# Designing a minibinder against a Yersinia SMI1/KNR4 protein

How can a helical binder grip a surface that mixes exposed hydrophobic groups with acidic and polar ones? Burying the former is favorable, but each polar group stripped of water needs a new partner. Our target, an SMI1/KNR4 family protein from the Yersinia pseudotuberculosis complex, poses this problem. Each effect described here rests on a computed assessment of a predicted structure, with nothing measured.

Target sequence: MIEIKTLLEHDNVKELTKYVDEIYSISRSLAKYGVEACSGLKDPGSVNITEAMQVLIKMGGQTFANEYLRFLYFLNGFSLNGTTMYGIFSDEQNIRDIRRARANLHEVPELYPVEFDDYVFIGHNETDVVIFNQISEKFELRDRIGTVDTLWDSFDDIPSLLKVLIDNLRPAPDIE

Starting binder, 75 residues: SMEKKRRLRPLIQRAFKKYRSFFYRKRLENPDVDPQEVYREFVDRNADLIQEVFRNASPEVARNFLEILESVFQS

Here is the predicted structure of the unmutated complex.
Amino acid sequence: MIEIKTLLEHDNVKELTKYVDEIYSISRSLAKYGVEACSGLKDPGSVNITEAMQVLIKMGGQTFANEYLRFLYFLNGFSLNGTTMYGIFSDEQNIRDIRRARANLHEVPELYPVEFDDYVFIGHNETDVVIFNQISEKFELRDRIGTVDTLWDSFDDIPSLLKVLIDNLRPAPDIE
Amino acid sequence: SMEKKRRLRPLIQRAFKKYRSFFYRKRLENPDVDPQEVYREFVDRNADLIQEVFRNASPEVARNFLEILESVFQS
């Protein structure tokens, strides 16, 4: 069993919460269009931390699970302005559940090559898939529109990934 | 080809970002707006941007781009 104190003692928590707060701020600015923010895993009705850790370890191993669970603690995924990062829910059939991430890419060919079995699919936007590469142990942005074997960006942790994704979350200037 | 891909990605990102902002405005003005009607209006008004994507994309990438663009608000 992992203790929440151990999870939150990581150096990147300050930067992580900064970007999570920015995502909430963007979500609030879009609320009038019917966009809903996800909540953290600590909220009532969320799956417990131990169960979430077990799911994530099974999907991508310990390194992945530590980084992604820390993110989910503060923000249990989101779907905002064309970007989706998956969460973990008590109902694993929830469309925003990470266990459904690969299946939800129906607009990308379902005949994903089997040589990509080393990828844990954790999100997407219109141009990119977001994965954790089990071989390199990096978070990656890869081409969604062309082929997934094209690598755009690679990151050591979730805050670095979120910084890049947040640039695409901001609405175009003419919405205001 | 990688150079073409690197030029293409920001064009496509810009197109989606503009489209989402355009759709949000249309929905605010008329909550019952037909997404297909908004899509067609957007493509018509932004033909230059769409053509720039097509100049840099293979036919397959261009089709995927339009399919995703059309589907954004249609389910």

The site includes the target's strand residues D128, W152 and D153, loops bearing N81, E126, T127 and I145, and helical Y33 and I175. The binder lays helix 1 across it, with helix 3 alongside I145. Substitutions always refer to the binder.

## Variant 1: R9A

R9A is predicted to destabilize the complex greatly. In helix 1, R9 forms salt bridges with the target's D128 and D153 and packs against W152. Alanine has neither the charge nor the reach, and the variant has no reliable modelled binding mode. Arginine probably anchors the helix by satisfying acidic and aromatic neighbors at once.

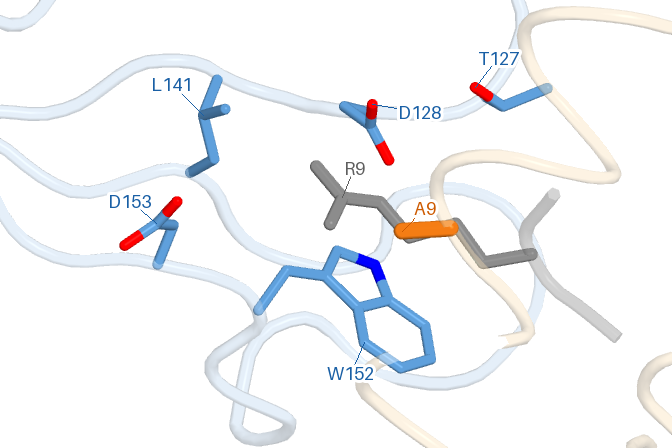
R9A near target D128, W152 and D153, with the old side chain gray, the new one orange and target residues blue. In every panel, a dashed line is a polar contact in that particular model; the text goes by what most predictions agree on, which may be fewer bonds.

## Variant 2: K5F

With K5F, predicted affinity decreases. K5, one turn before R9, hydrogen bonds to the target's T150 and lies against W152. Phenylalanine touches both, plus D143, but loses the hydrogen bond, and binder M2 leaves W152. A rigid ring may fit poorly here.

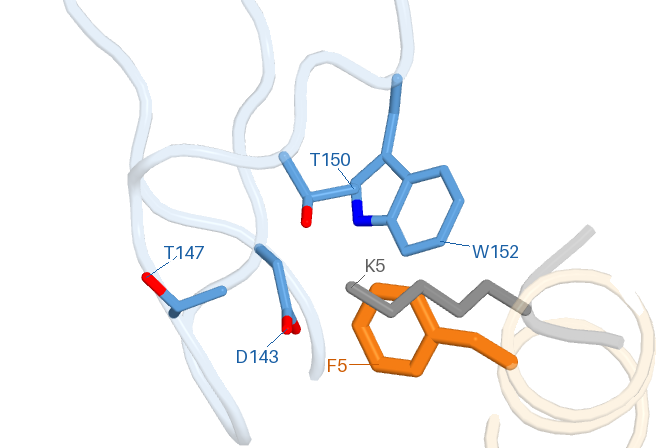
K5F beside target D143, T150 and W152.

## Variant 3: R25V

R25V leaves the ranking about the same. Late in helix 1, R25 donates a hydrogen bond to the backbone of target D174, whereas valine makes no lasting contact. This peripheral bond seems to add little, perhaps because water substitutes readily. R25 stays.

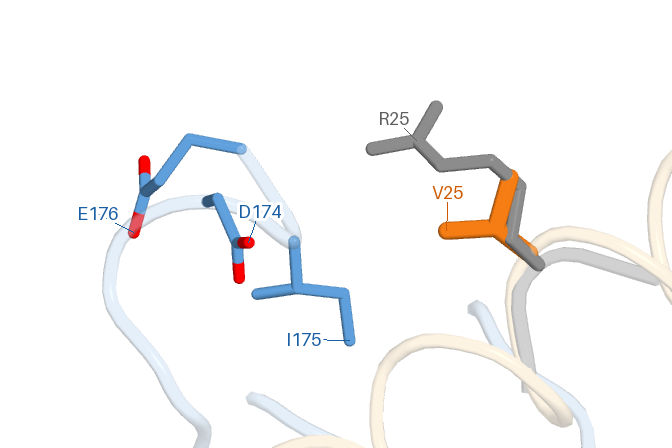
R25V near target D174, I175 and E176.

## Variant 4: R6P

R6P ranks lower. R6 only grazes the target's W152, and proline has no persistent contact. Binder M2 also loses its packing on target T150, and binder Q13 its hydrogen bond to T127. Proline lacks a backbone NH and probably distorts the start of helix 1.

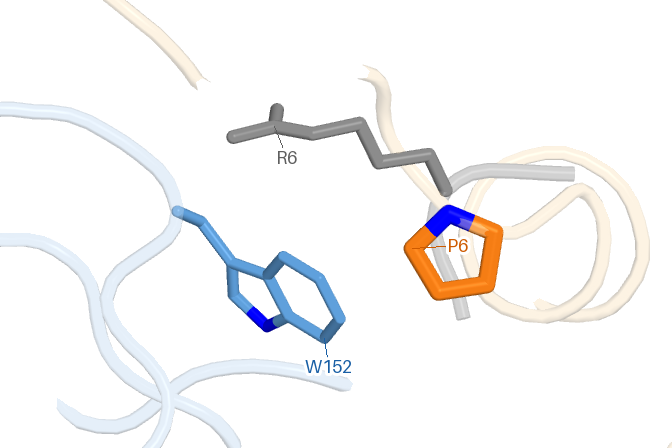
R6P beside target W152.

## Variant 5: Q13Y

Q13Y is expected to reduce affinity sharply. Midway along helix 1, Q13 packs against the target's T127 and hydrogen bonds to it. Tyrosine keeps the packing and reaches N168, but hydrogen bonds to D128 instead. The contacts alone do not explain so large a loss, though the ring may crowd this polar spot.

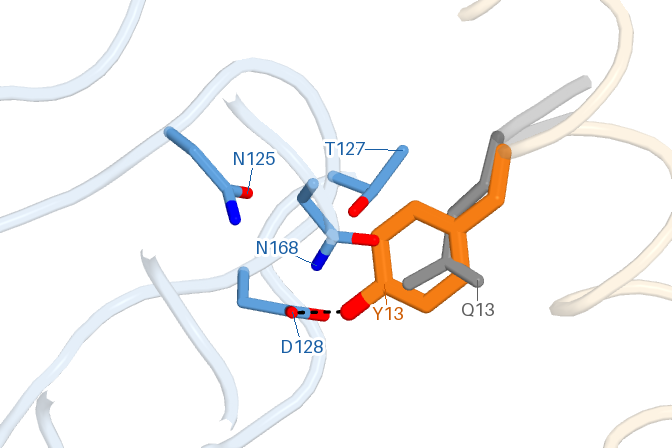
Q13Y among target T127, D128 and N168.

## Variant 6: K5S

K5S is predicted to destabilize the complex. Serine still touches the target's W152 but lacks lysine's hydrogen bond to T150. Binder M2 again leaves W152, and Q13 loses its bond to target T127. Serine may be too short to support this end of the interface.

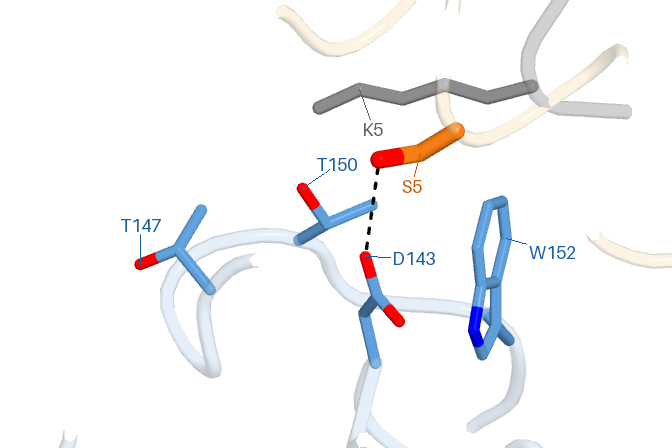
K5S near target T150 and W152.

## Variant 7: I12M

Predicted affinity increases with I12M. Both side chains pack from helix 1 onto the target's T127 and I145, so the visible gains lie nearby. Binder F16 now reaches those same residues, and R20 hydrogen bonds to the backbone of target N81. Unbranched, flexible methionine may let the helix settle more snugly. This becomes the best design so far, and M12 is carried forward.

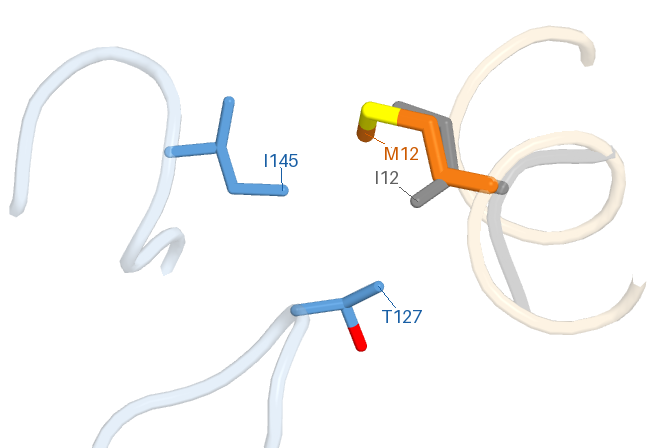
I12M against target T127 and I145.

## Variant 8: F16K

F16K ranks far lower than the best design so far. F16, central in helix 1, covers the target's E126, T127 and I145. Lysine forms a salt bridge with E126 and hydrogen bonds to N125 and T127, but abandons I145. These polar gains probably cannot repay the lost ring packing and the cost of partly burying a charge.

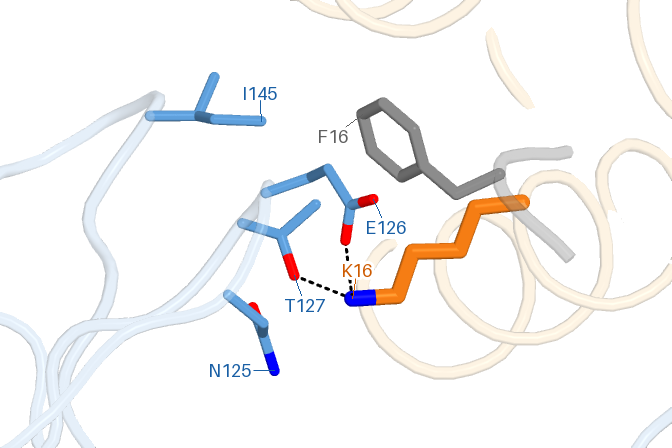
F16K among target N125, E126, T127 and I145.

## Variant 9: F65M

F65M is expected to reduce affinity. Either side chain at this helix 3 position only brushes the target's I145, although neighboring binder N64 loses contact with target L111. Direct contacts explain little, and phenylalanine may instead help hold the binder's helices together.

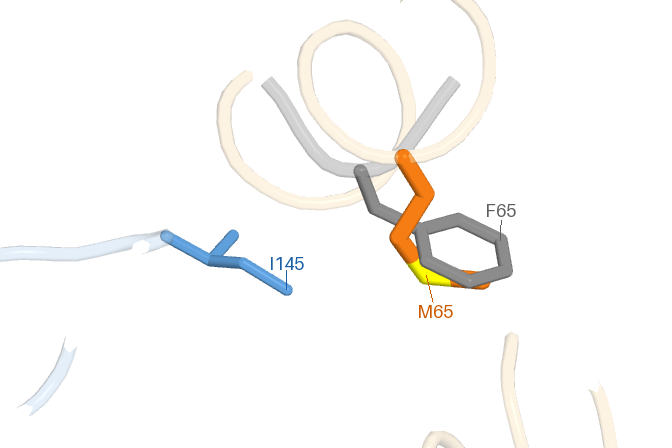
F65M near target I145.

## Variant 10: P10A, L28Y and Q36E

Together, P10A, L28Y and Q36E are predicted to stabilize the complex. Position 10 in helix 1 and position 36 in helix 2 have no lasting target contact before or after. Y28, like leucine, packs on the target's Y33. Elsewhere, binder R6 now packs on target W152, and S21 bonds to the backbone of A172.

Removing a proline could steady the helix, and tyrosine offers aromatic packing, but no single substitution can take the credit. All three join M12 in the best design so far.

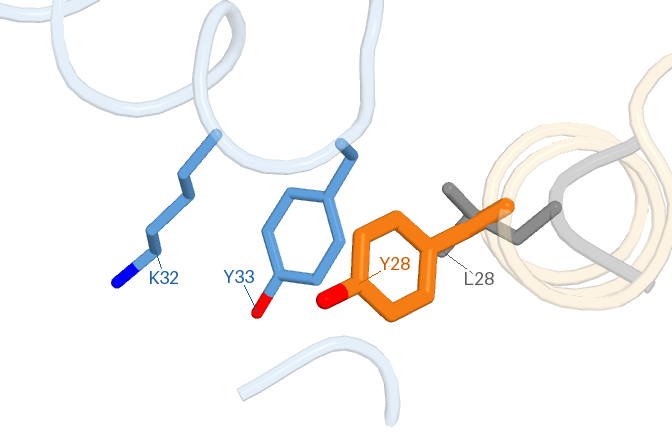
L28Y beside target K32 and Y33.

## Variant 11: R20E, R27F and I68L

Combining R20E, R27F and I68L leaves predicted affinity essentially unchanged. In helix 1, R20 hydrogen bonds to the target's N81 and N168 and forms a salt bridge with E126. Glutamate loses these and puts like charges together, but binder K17 switches to the same partners, possibly compensating. F27 packs on target G34, which arginine only skimmed. In helix 3, L68 keeps target I145 and trades E126 for R144. Individual effects may cancel, and the set is not retained.

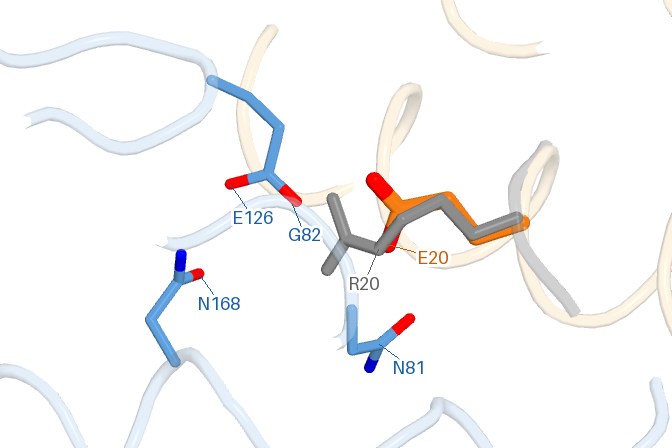
R20E among target N81, G82, E126 and N168.

## Variant 12: F16K, R20Y and Y24R

F16K, R20Y and Y24R together rank far lower. No dependable binding mode emerges, so new contacts cannot be assigned. The substitutions remove F16's packing, R20's polar network, and Y24's contacts with the target's L30, V35, I175 and N81. F16K was very damaging alone and may suffice to explain this result.

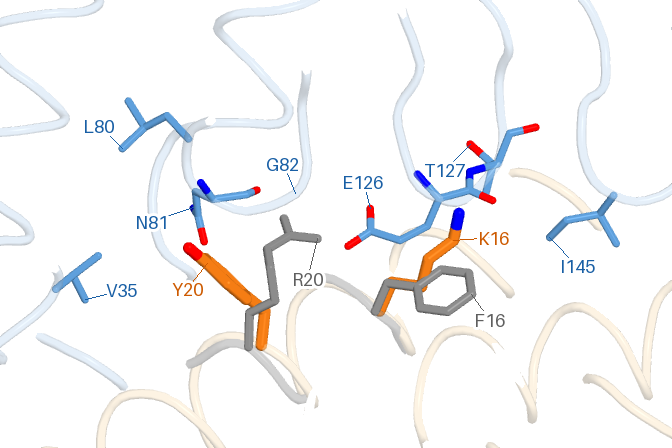
R20Y and F16K, with the variant laid onto the earlier design's pose, near target N81, E126, T127 and I145.

## Variant 13: Q13Y, S21V and Y24F

Predicted affinity decreases when Q13Y, S21V and Y24F are combined in helix 1. Y13 exchanges glutamine's hydrogen bond to target T127 for one to the N168 backbone. V21 keeps packing on I175 but cannot bond to A172. F24 retains V35 while losing L30, I175 and the hydrogen bond to N81. The missing hydroxyls may matter, but Q13Y already did harm alone, so their contribution is unresolved.

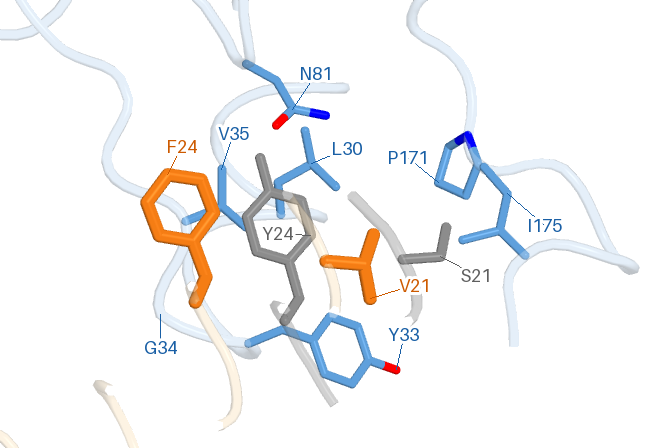
Y24F and S21V near target L30, V35, N81 and I175.

## Variant 14: R25K

R25K ranks about level with the best design so far. Here R25 bonds to the backbone of target I175, while lysine finds no stable partner. As with valine, losing this edge contact appears to cost little. R25 is kept.

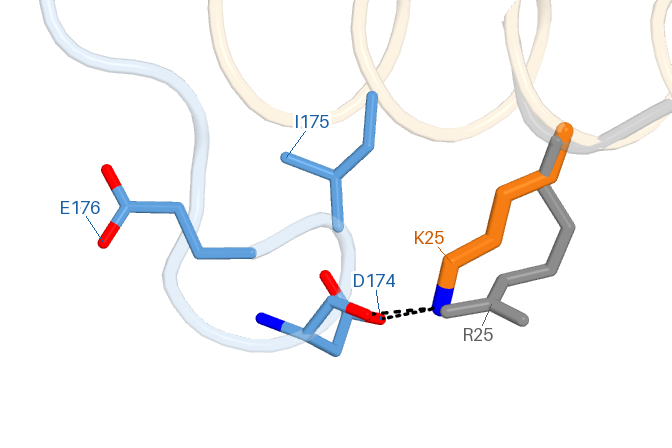
R25K near target D174, I175 and E176.

## Variant 15: K17E

K17E is expected to have little effect on affinity. From helix 1, K17 donates hydrogen bonds to the backbones of target D167 and R170 and packs on P171 and A172. Glutamate cannot donate these bonds and scarcely touches the latter pair. Small gains, including binder R27 bonding to target G34, may offset the loss. K17 remains.

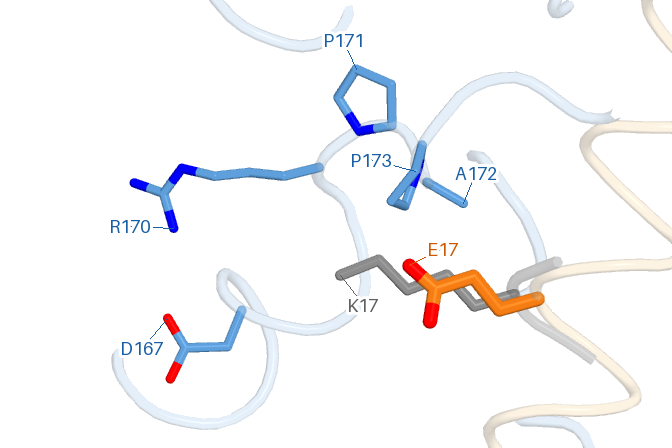
K17E near target D167, R170, P171 and A172.

## Variant 16: R20N

Predicted affinity holds roughly steady with R20N. Asparagine keeps hydrogen bonds to the target's N81 and replaces the E126 salt bridge with a hydrogen bond, while losing N168 and G82. A positive charge therefore seems dispensable here. The substitution is not adopted.

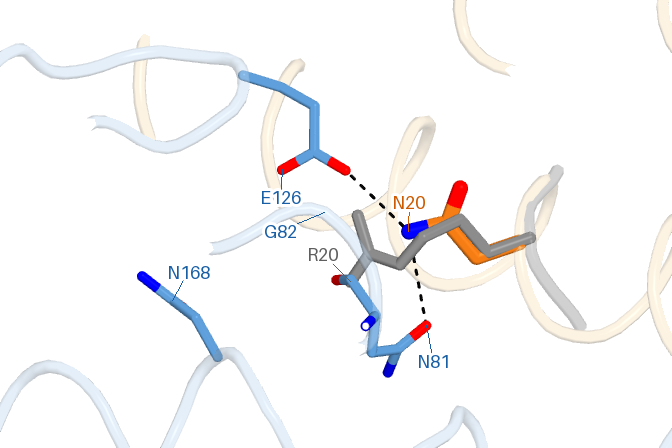
R20N among target N81, G82, E126 and N168.

## Variant 17: K5M

K5M makes no clear difference to the ranking, so K5 stays. Methionine packs on the target's W152 without lysine's hydrogen bond to T150. Since phenylalanine and serine both ranked lower, a long, flexible chain probably matters more than that bond or the charge.

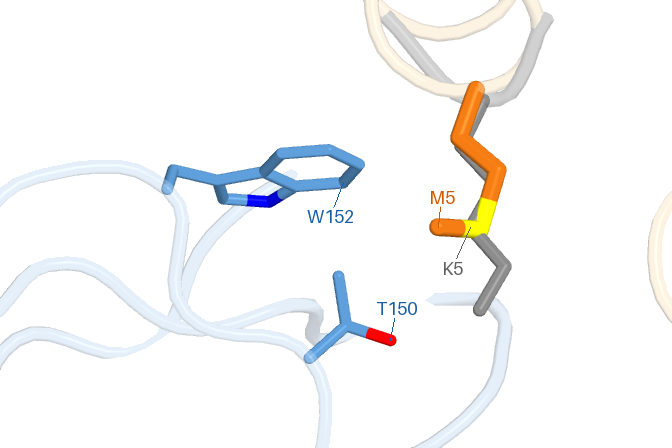
K5M beside target T150 and W152.

## What this target wants from a binder

The best design overall is variant 10, carrying P10A, I12M, L28Y and Q36E. It ranks far higher than the start, and its interface is predicted with confidence.

Final sequence: SMEKKRRLRALMQRAFKKYRSFFYRKRYENPDVDPEEVYREFVDRNADLIQEVFRNASPEVARNFLEILESVFQS

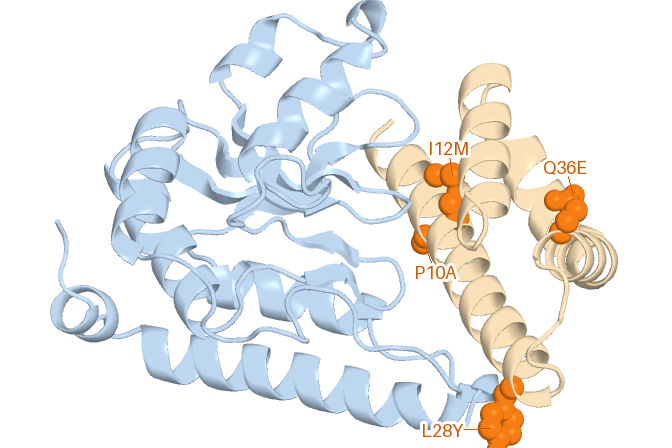
The final complex, with the target pale blue, the binder pale orange and side chains that differ from the start as orange spheres.

The predictions favor a helix built around binder positions 9, 13 and 16. They call for arginine at 9 to meet target D128, D153 and W152, glutamine over tyrosine at 13 against T127, and phenylalanine at 16 across E126, T127 and I145. Around this core, they favor methionine at 12, a long, flexible chain at 5 and phenylalanine at 65.

Binder A10, Y28 and E36 are supported only as a group. S21 and Y24 are reasonable to keep, though neither was tested alone. Positions 17, 20 and 25 tolerate the single substitutions tried, despite their polar contacts.

The predictions argue against truncating R9, placing lysine at 16, putting a ring or a very short side chain at 5, and introducing proline at 6.